# Substitutions in a nanobody against a bacterial UDP-N-acetylglucosamine 2-epimerase domain-containing protein

The target was a bacterial UDP-N-acetylglucosamine 2-epimerase domain-containing protein.

Target sequence: MKRQAILIFSHELTGEQKKELKDKWGVNRIVPMPEDILETWGNVPPEIPSLKGFVRPVLEWLVKVAFPDDVVLVQGDFGATFIVVNFSLKLGLVPVYSTTKRDVTEEAYPGGEVRQNRIFKHQMFRRYEE

Starting nanobody, numbered sequentially rather than by an antibody scheme: QVQLVESGGGLVQAGGSLRLSCAASGRTSDIVTMGWFRQAPGKEREFVAVVWVAKGATDYAHSVKGRFTISRDNAKNTVYLQMNSLKPEDTAVYYCAVNVLSDDVDLEPYWGQGTQVTVSS

Predicted structure:
Amino acid sequence: MKRQAILIFSHELTGEQKKELKDKWGVNRIVPMPEDILETWGNVPPEIPSLKGFVRPVLEWLVKVAFPDDVVLVQGDFGATFIVVNFSLKLGLVPVYSTTKRDVTEEAYPGGEVRQNRIFKHQMFRRYEE
Amino acid sequence: QVQLVESGGGLVQAGGSLRLSCAASGRTSDIVTMGWFRQAPGKEREFVAVVWVAKGATDYAHSVKGRFTISRDNAKNTVYLQMNSLKPEDTAVYYCAVNVLSDDVDLEPYWGQGTQVTVSS
Repeated sequence: MKRQAILIFSHELTGEQKKELKDKWGVNRIVPMPEDILETWGNVPPEIPSLKGFVRPVLEWLVKVAFPDDVVLVQGDFGATFIVVNFSLKLGLVPVYSTTKRDVTEEAYPGGEVRQNRIFKHQMFRRYEE
Repeated sequence: QVQLVESGGGLVQAGGSLRLSCAASGRTSDIVTMGWFRQAPGKEREFVAVVWVAKGATDYAHSVKGRFTISRDNAKNTVYLQMNSLKPEDTAVYYCAVNVLSDDVDLEPYWGQGTQVTVSS
């Protein structure tokens, strides 16, 4: 097994995202968060002044599953993301995020109405830089 | 706190071998990585080798890859550095280092006092 992509990310990966991880990043295994870690990551309390104790289980899990040079997709609460990205860099992992581009689609409805739908389409994975 | 005790350094001729040991004691349950750094006189401390405790994965500085091997004894919290095909350029003080996931959710390094390796030509 070579490079993994570890998901600290609350959404399912699209086919396009999986293809990029394989083709551009050399990833051949996707490691999602287990349910308890996902629940923690998806429910960062807005009323606590410090997140370090709250995110510790995420970091404990990360160190148990990661190999050197693994890709880590980190997206979520800004403060929690900052902690996890900095830790990942110190550990020698490669933290990334998905960039998106606005795309406009049109949908025709009965009666002749056309509505424009605005979506954000994945463009690439970009490294968090120091 | 984590305490680190290195052993195994000494004087060896070029082409020879040495094995360094480093035993960790104290709060060892949160050790994430164990490894070796070295510092030659007048130079900055440089990375040599590391092992990741959970999966046993290893990494090496380019200058030692293929000659040095890091390994770990899980039962003893001990990391080893097998150094083969030694060169005078490997002469340095070798430091054991560990990274611990601290209570403050950071990677906190702990260092041994170092052991001298001298390679004569």

All structures here were predicted, and every effect comes from comparing modelled interfaces rather than from measurement.

Round 1. For Asp104Lys+Leu107Phe, the model predicted greatly impaired binding. In the binder's CDR3, Asp104 had formed a salt bridge with target Lys52, while Leu107 lay against Phe87, Lys90 and Leu91. The variant could not be placed reliably on the target. Charge repulsion and crowding were both plausible, but could not be separated. The starting sequence remained the working design.

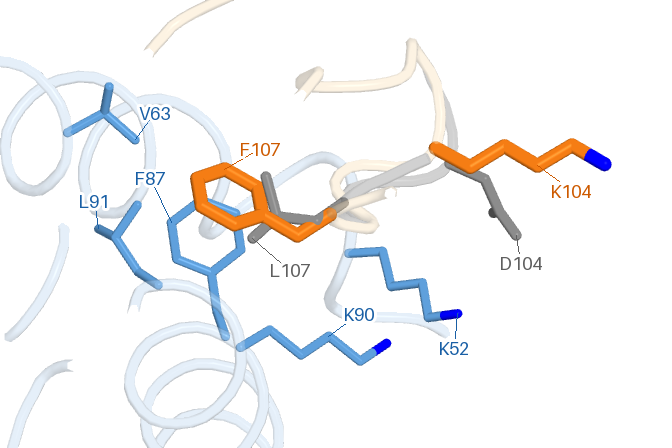
Asp104Lys+Leu107Phe near target Lys52, Phe87, Lys90 and Leu91, with old side chains gray, new ones orange and target residues blue. Dashes in these pictures mark polar contacts in a single prediction; the discussion ignores those that don't recur across predictions.

Round 2. Predicted affinity after Lys55Asn+Asn99Leu turned out higher, and both substitutions were kept. In CDR2, Lys55 had rested on target Val65 and Phe67, whereas asparagine hydrogen-bonded to the backbone of Lys64 and Ala66. CDR3 position 99 went from no stable contact to grazing Lys90. Binder Asp59 also reached Pro68, and Leu101 left Glu60. Shedding a positive charge near target Lys64 may have helped, though neither substitution was tested alone.

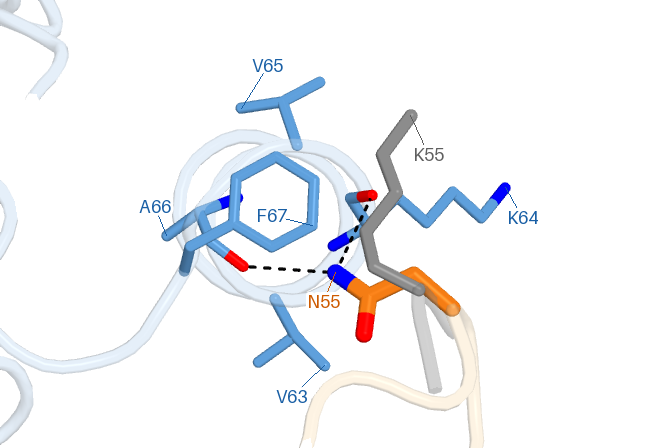
Lys55Asn beside target residues Val63 through Phe67.

Round 3. With Asp103Asn, the complex was expected to form about as readily as before, so the working design stood. Acid and amide alike only brushed target Arg56, suggesting that the charge at this CDR3 position contributed little.

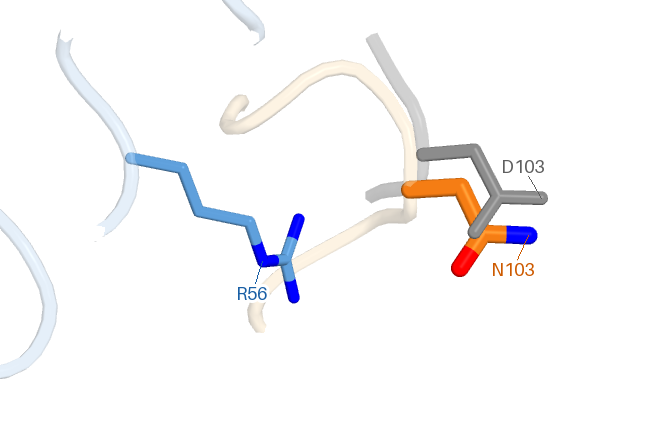
Asp103Asn and target Arg56.

Round 4. With Asn55Arg, modelled affinity fell, and asparagine stayed. Arginine traded the earlier hydrogen bonds for one to the backbone of target Val65 and spread over Lys64, Val65 and Phe67. It also brought its positive charge close to target Arg29, a repulsion that probably outweighed the added packing.

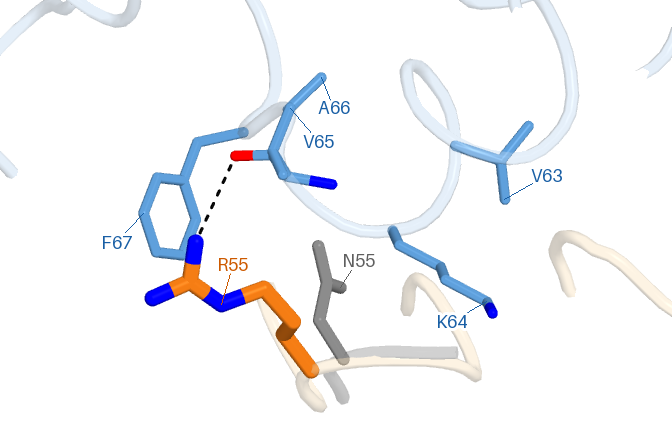
Asn55Arg alongside target Lys64, Val65, Ala66 and Phe67.

Round 5. Against the working design, Leu101Asn+Ser102Thr came out worse in the prediction and was dropped. Binder Leu101 had packed against target Arg56 and Phe87, but the polar asparagine held only Phe87. Threonine preserved the backbone hydrogen bond from position 102 to Arg56. The lost packing seemed the likelier cause, although a cost from threonine could not be excluded.

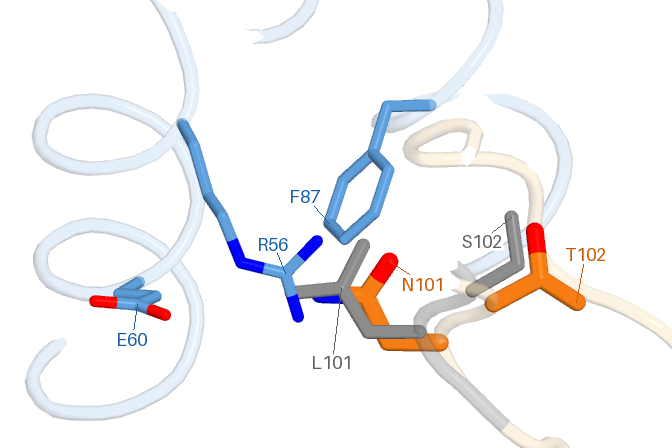
Leu101Asn+Ser102Thr with target Arg56, Glu60 and Phe87.

Round 6. For Val105Asp, the model indicated improved binding, and the substitution entered the working design. This CDR3 valine had sat against target Lys52, Arg56 and Leu59. Aspartate still touched Leu59, but added a salt bridge to Arg56 and a hydrogen bond to the Gly53 backbone. Alongside it, binder Asp104 recovered its original salt bridge to Lys52, and Asp106 hydrogen-bonded to Asn86. A carboxylate apparently suited this basic junction of loop and helix better than a hydrocarbon did.

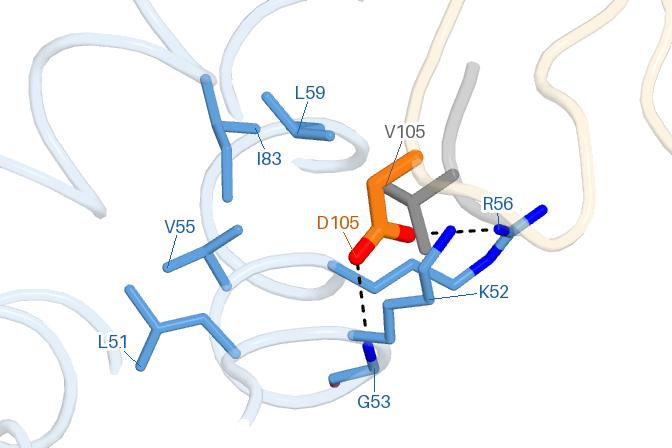
Val105Asp among target Lys52, Gly53, Arg56 and Leu59.

Round 7. Computed affinity following Asp59Val turned out higher, and valine was carried forward. Both side chains at this CDR2 position lay against target Pro68, whose nonpolar ring is presumably a better partner for valine than for a charged group. Binder Ala57 shifted from Phe67 to Pro68, while Ala54 lost its contact with Lys64 and Asn55 its hydrogen bond to that residue's backbone.

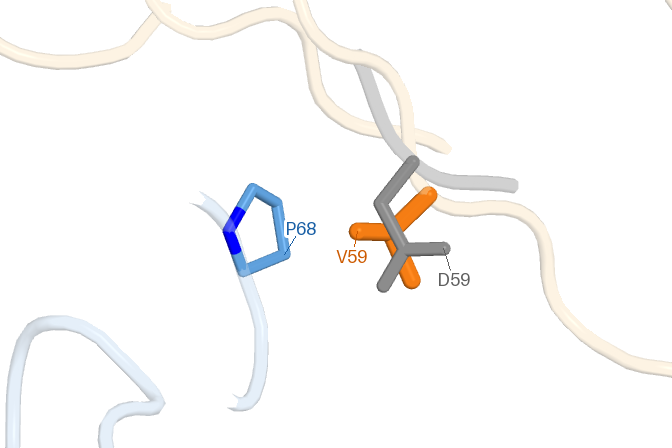
Asp59Val next to target Pro68.

Round 8. After Leu107Arg, the complex was predicted to form less readily, so leucine was retained. Arginine gave up the packing on target Phe87, Lys90 and Leu91 for a backbone hydrogen bond to Lys90. Elsewhere in CDR3, Ser102 lost its bond to Arg56, Asp104 to Lys52 and Asp105 to Gly53. Leu101 reached Leu59 and Glu60, and Asp103 paired with Arg56, but these gains did not compensate. The leucine seemed to anchor the whole loop.

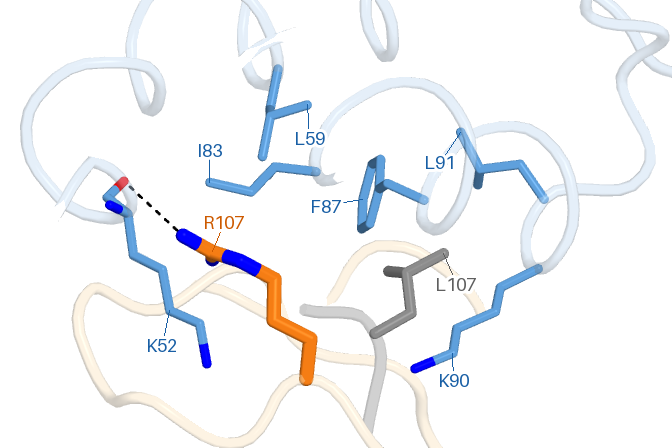
Leu107Arg facing target Phe87, Lys90 and Leu91.

Round 9. With Asn55Leu, predicted affinity stayed about where it was, and the working design was unchanged. Asparagine had hydrogen-bonded to the backbone of target Ala66 and touched Phe67, whereas leucine simply lay along Lys64, Val65 and Phe67. Binder Ala57 also met Phe67, and Asp106 packed against Lys90. The hydrogen bond could apparently be exchanged for nonpolar contact.

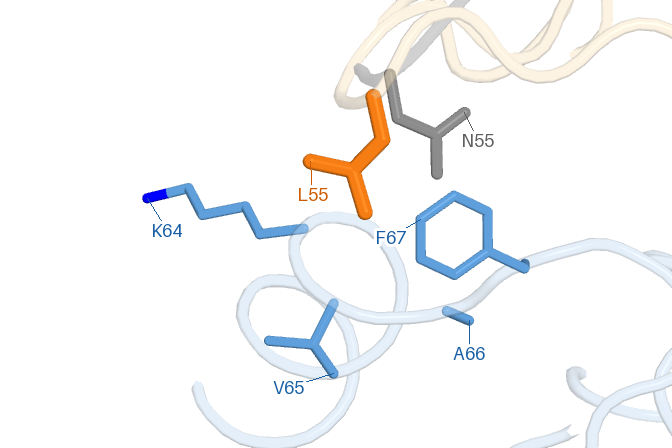
Asn55Leu beside target residues Lys64 through Phe67.

Round 10. Asn55Trp was computed to bind worse than the working design and was set aside. Tryptophan kept the contact with target Phe67 and hydrogen-bonded to the backbone of Lys64 instead of Ala66, while binder Ala54 regained Lys64. These contacts did not explain the decline, though the large ring may have been awkward to accommodate.

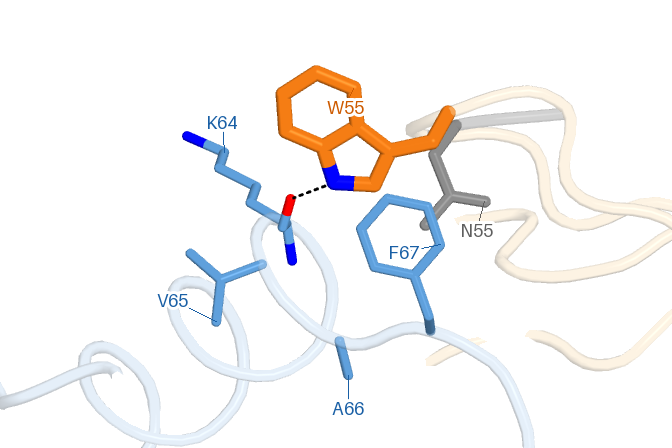
Asn55Trp with target Lys64, Val65, Ala66 and Phe67.

Round 11. For Trp52Arg, the model gave severely impaired binding, and tryptophan stayed. This CDR2 residue had covered a hydrophobic patch formed by target Ala66, Phe67, Pro68, Leu91 and Leu93. Arginine hydrogen-bonded to the backbone of Ala66 and Leu91, but packed only on Pro68 and Leu91. Binder Asp106 also lost its bond to Asn86. A flexible, charged chain was evidently a poor replacement for the broad aromatic face.

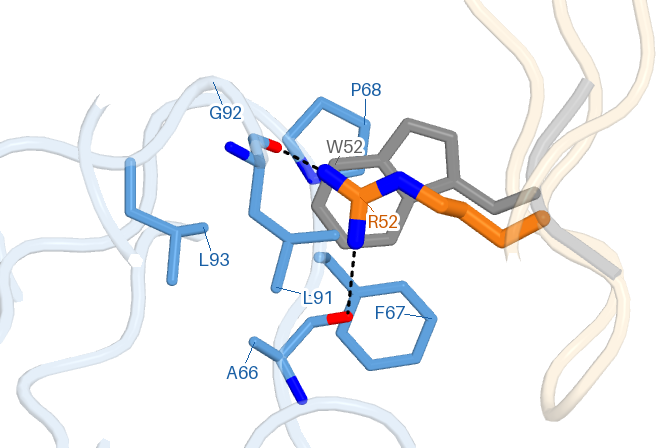
Trp52Arg at the patch around target Phe67, Pro68, Leu91 and Leu93.

Round 12. Modelled affinity following Asp30Ser was essentially unchanged, and aspartate remained. Its salt bridge from CDR1 to target Arg56 gave way to a glancing contact, while binder Ala57 picked up Phe67. The bridge may have been worth little because Arg56 already had an acidic partner in binder Asp105.

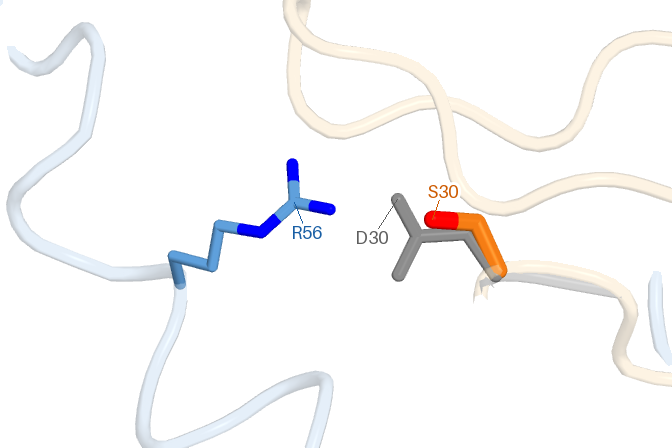
Asp30Ser and target Arg56.

Round 13. With Leu101Tyr, the complex was expected to form less readily, and the substitution was discarded. Tyrosine still packed on target Arg56 and Phe87 and extended to Glu60, and binder Asp106 settled against Lys90. However, the backbone hydrogen bond from position 101 to Arg56 disappeared, as did the salt bridge from Asp105. The larger ring probably disturbed the arrangement around that arginine.

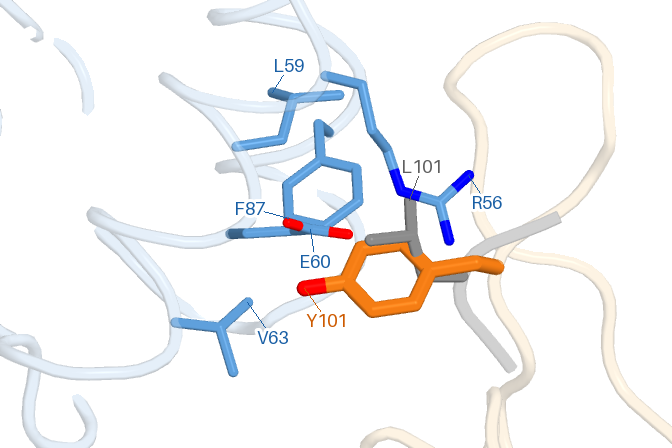
Leu101Tyr near target Arg56, Leu59, Glu60 and Phe87.

Round 14. With Leu107Thr, predicted affinity fell sharply, so leucine again stayed. Threonine hydrogen-bonded to target Lys90 and packed against it, but no longer reached Phe87 or Leu91. As with arginine here, binder Ser102, Asp104 and Asp105 lost their respective bonds to Arg56, Lys52 and Gly53, despite new packing by Leu99 and Leu101. Charged and neutral polar replacements had both unsettled the loop, pointing to a need for hydrophobic contact.

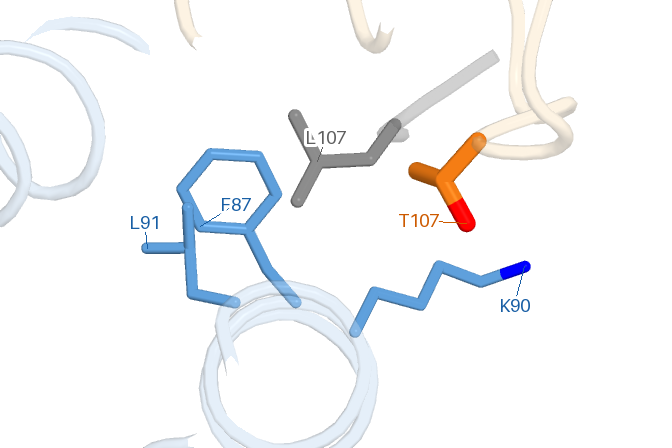
Leu107Thr opposite target Phe87, Lys90 and Leu91.

Round 15. In the prediction, Asn55Ser was roughly equivalent to the working design and was not adopted. Serine lost the hydrogen bond to target Ala66 but still touched Phe67, while binder Ala54, Ala57 and Asp106 gained packing on Lys64, Phe67 and Lys90, respectively. Modest size and absence of charge seemed to matter more here than any particular bond.

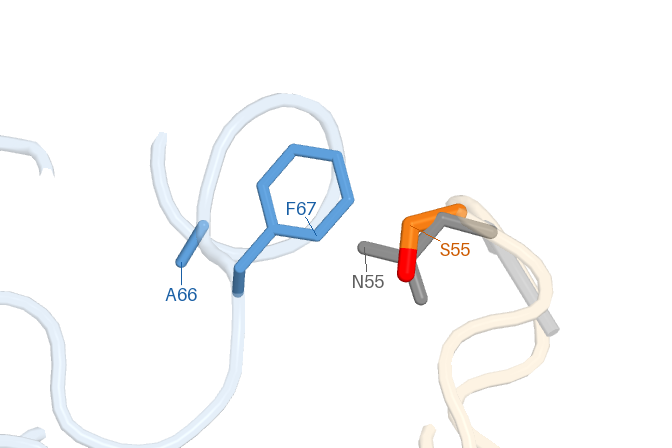
Asn55Ser beside target Ala66 and Phe67.

Round 16. For Trp52Val, the model predicted far weaker binding, and the working design stood. Of the patch that tryptophan had covered, valine reached only target Pro68, and a new contact between binder Ala57 and Phe67 did not make up the difference. Hydrophobicity alone was apparently insufficient without the area of the ring.

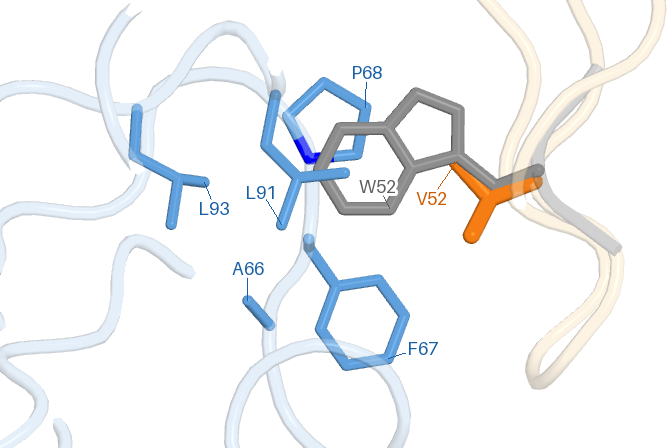
Trp52Val with target Ala66, Phe67, Pro68, Leu91 and Leu93.

Round 17. Computed affinity after Leu99Asp turned out about the same, and leucine was left in place. It had only skimmed target Lys90, and aspartate made no lasting contact, although binder Ala57, Leu101 and Asp106 added some packing. This tolerance hinted, without proving it, that the gain in round 2 owed more to position 55.

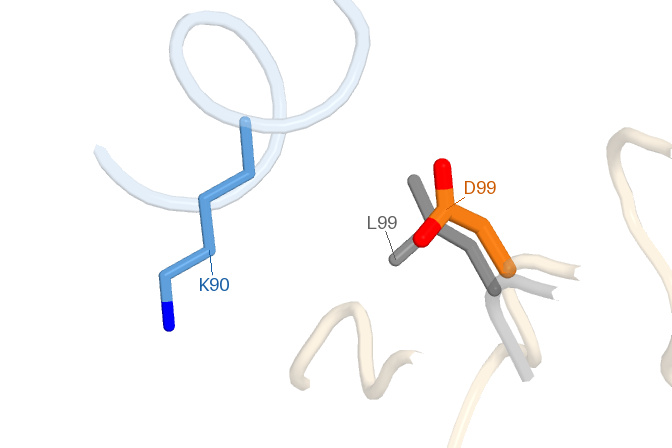
Leu99Asp and target Lys90.

Round 18. With Leu107Ile, the complex was predicted to form about as readily, and the working design was kept. Isoleucine held target Phe87 and Lys90 but lost Leu91, which binder Val32 then contacted, while Ala57 met Phe67. An aliphatic side chain of the same size could apparently do the leucine's job.

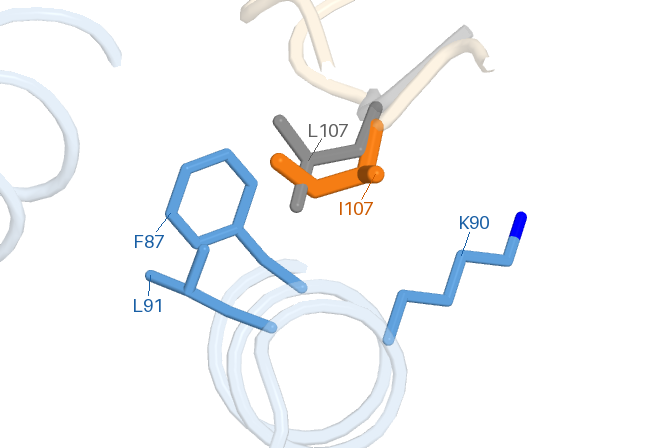
Leu107Ile against target Phe87, Lys90 and Leu91.

The best design overall was the one reached in round 7, carrying Lys55Asn+Asp59Val+Asn99Leu+Val105Asp. It was predicted to bind far better than the starting nanobody, with a confidently modelled interface.

Final sequence: QVQLVESGGGLVQAGGSLRLSCAASGRTSDIVTMGWFRQAPGKEREFVAVVWVANGATVYAHSVKGRFTISRDNAKNTVYLQMNSLKPEDTAVYYCAVLVLSDDDDLEPYWGQGTQVTVSS

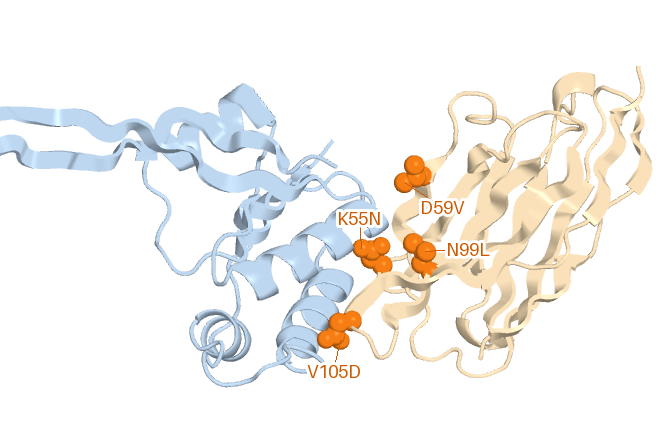
The final complex, with the target pale blue, the binder pale orange and side chains that differ from the start as orange spheres.

For this target, the predictions favored hydrophobic anchors combined with an acidic CDR3. Binder position 52 needed a broad aromatic face, supplied by tryptophan, over target Ala66, Phe67, Pro68, Leu91 and Leu93. Position 107 needed leucine or isoleucine against Phe87 and Lys90. Leucine was preferred at 101, against Arg56 and Phe87, and valine over aspartate at 59, against Pro68.

On the basic side of the site, the models favored aspartate at binder position 105, engaging target Arg56 and the Gly53 backbone. It was flanked by Asp104, paired with Lys52, and Asp106, bound to Lys90 and Asn86, although neither was tested on its own. Position 55 did best with a small or medium uncharged residue, whether asparagine, serine or leucine, and positions 30, 99 and 103 tolerated the changes tried. The predictions argued against small or charged residues at 52, polar ones at 107, tyrosine at 101, and positive charge or a bulky ring at 55.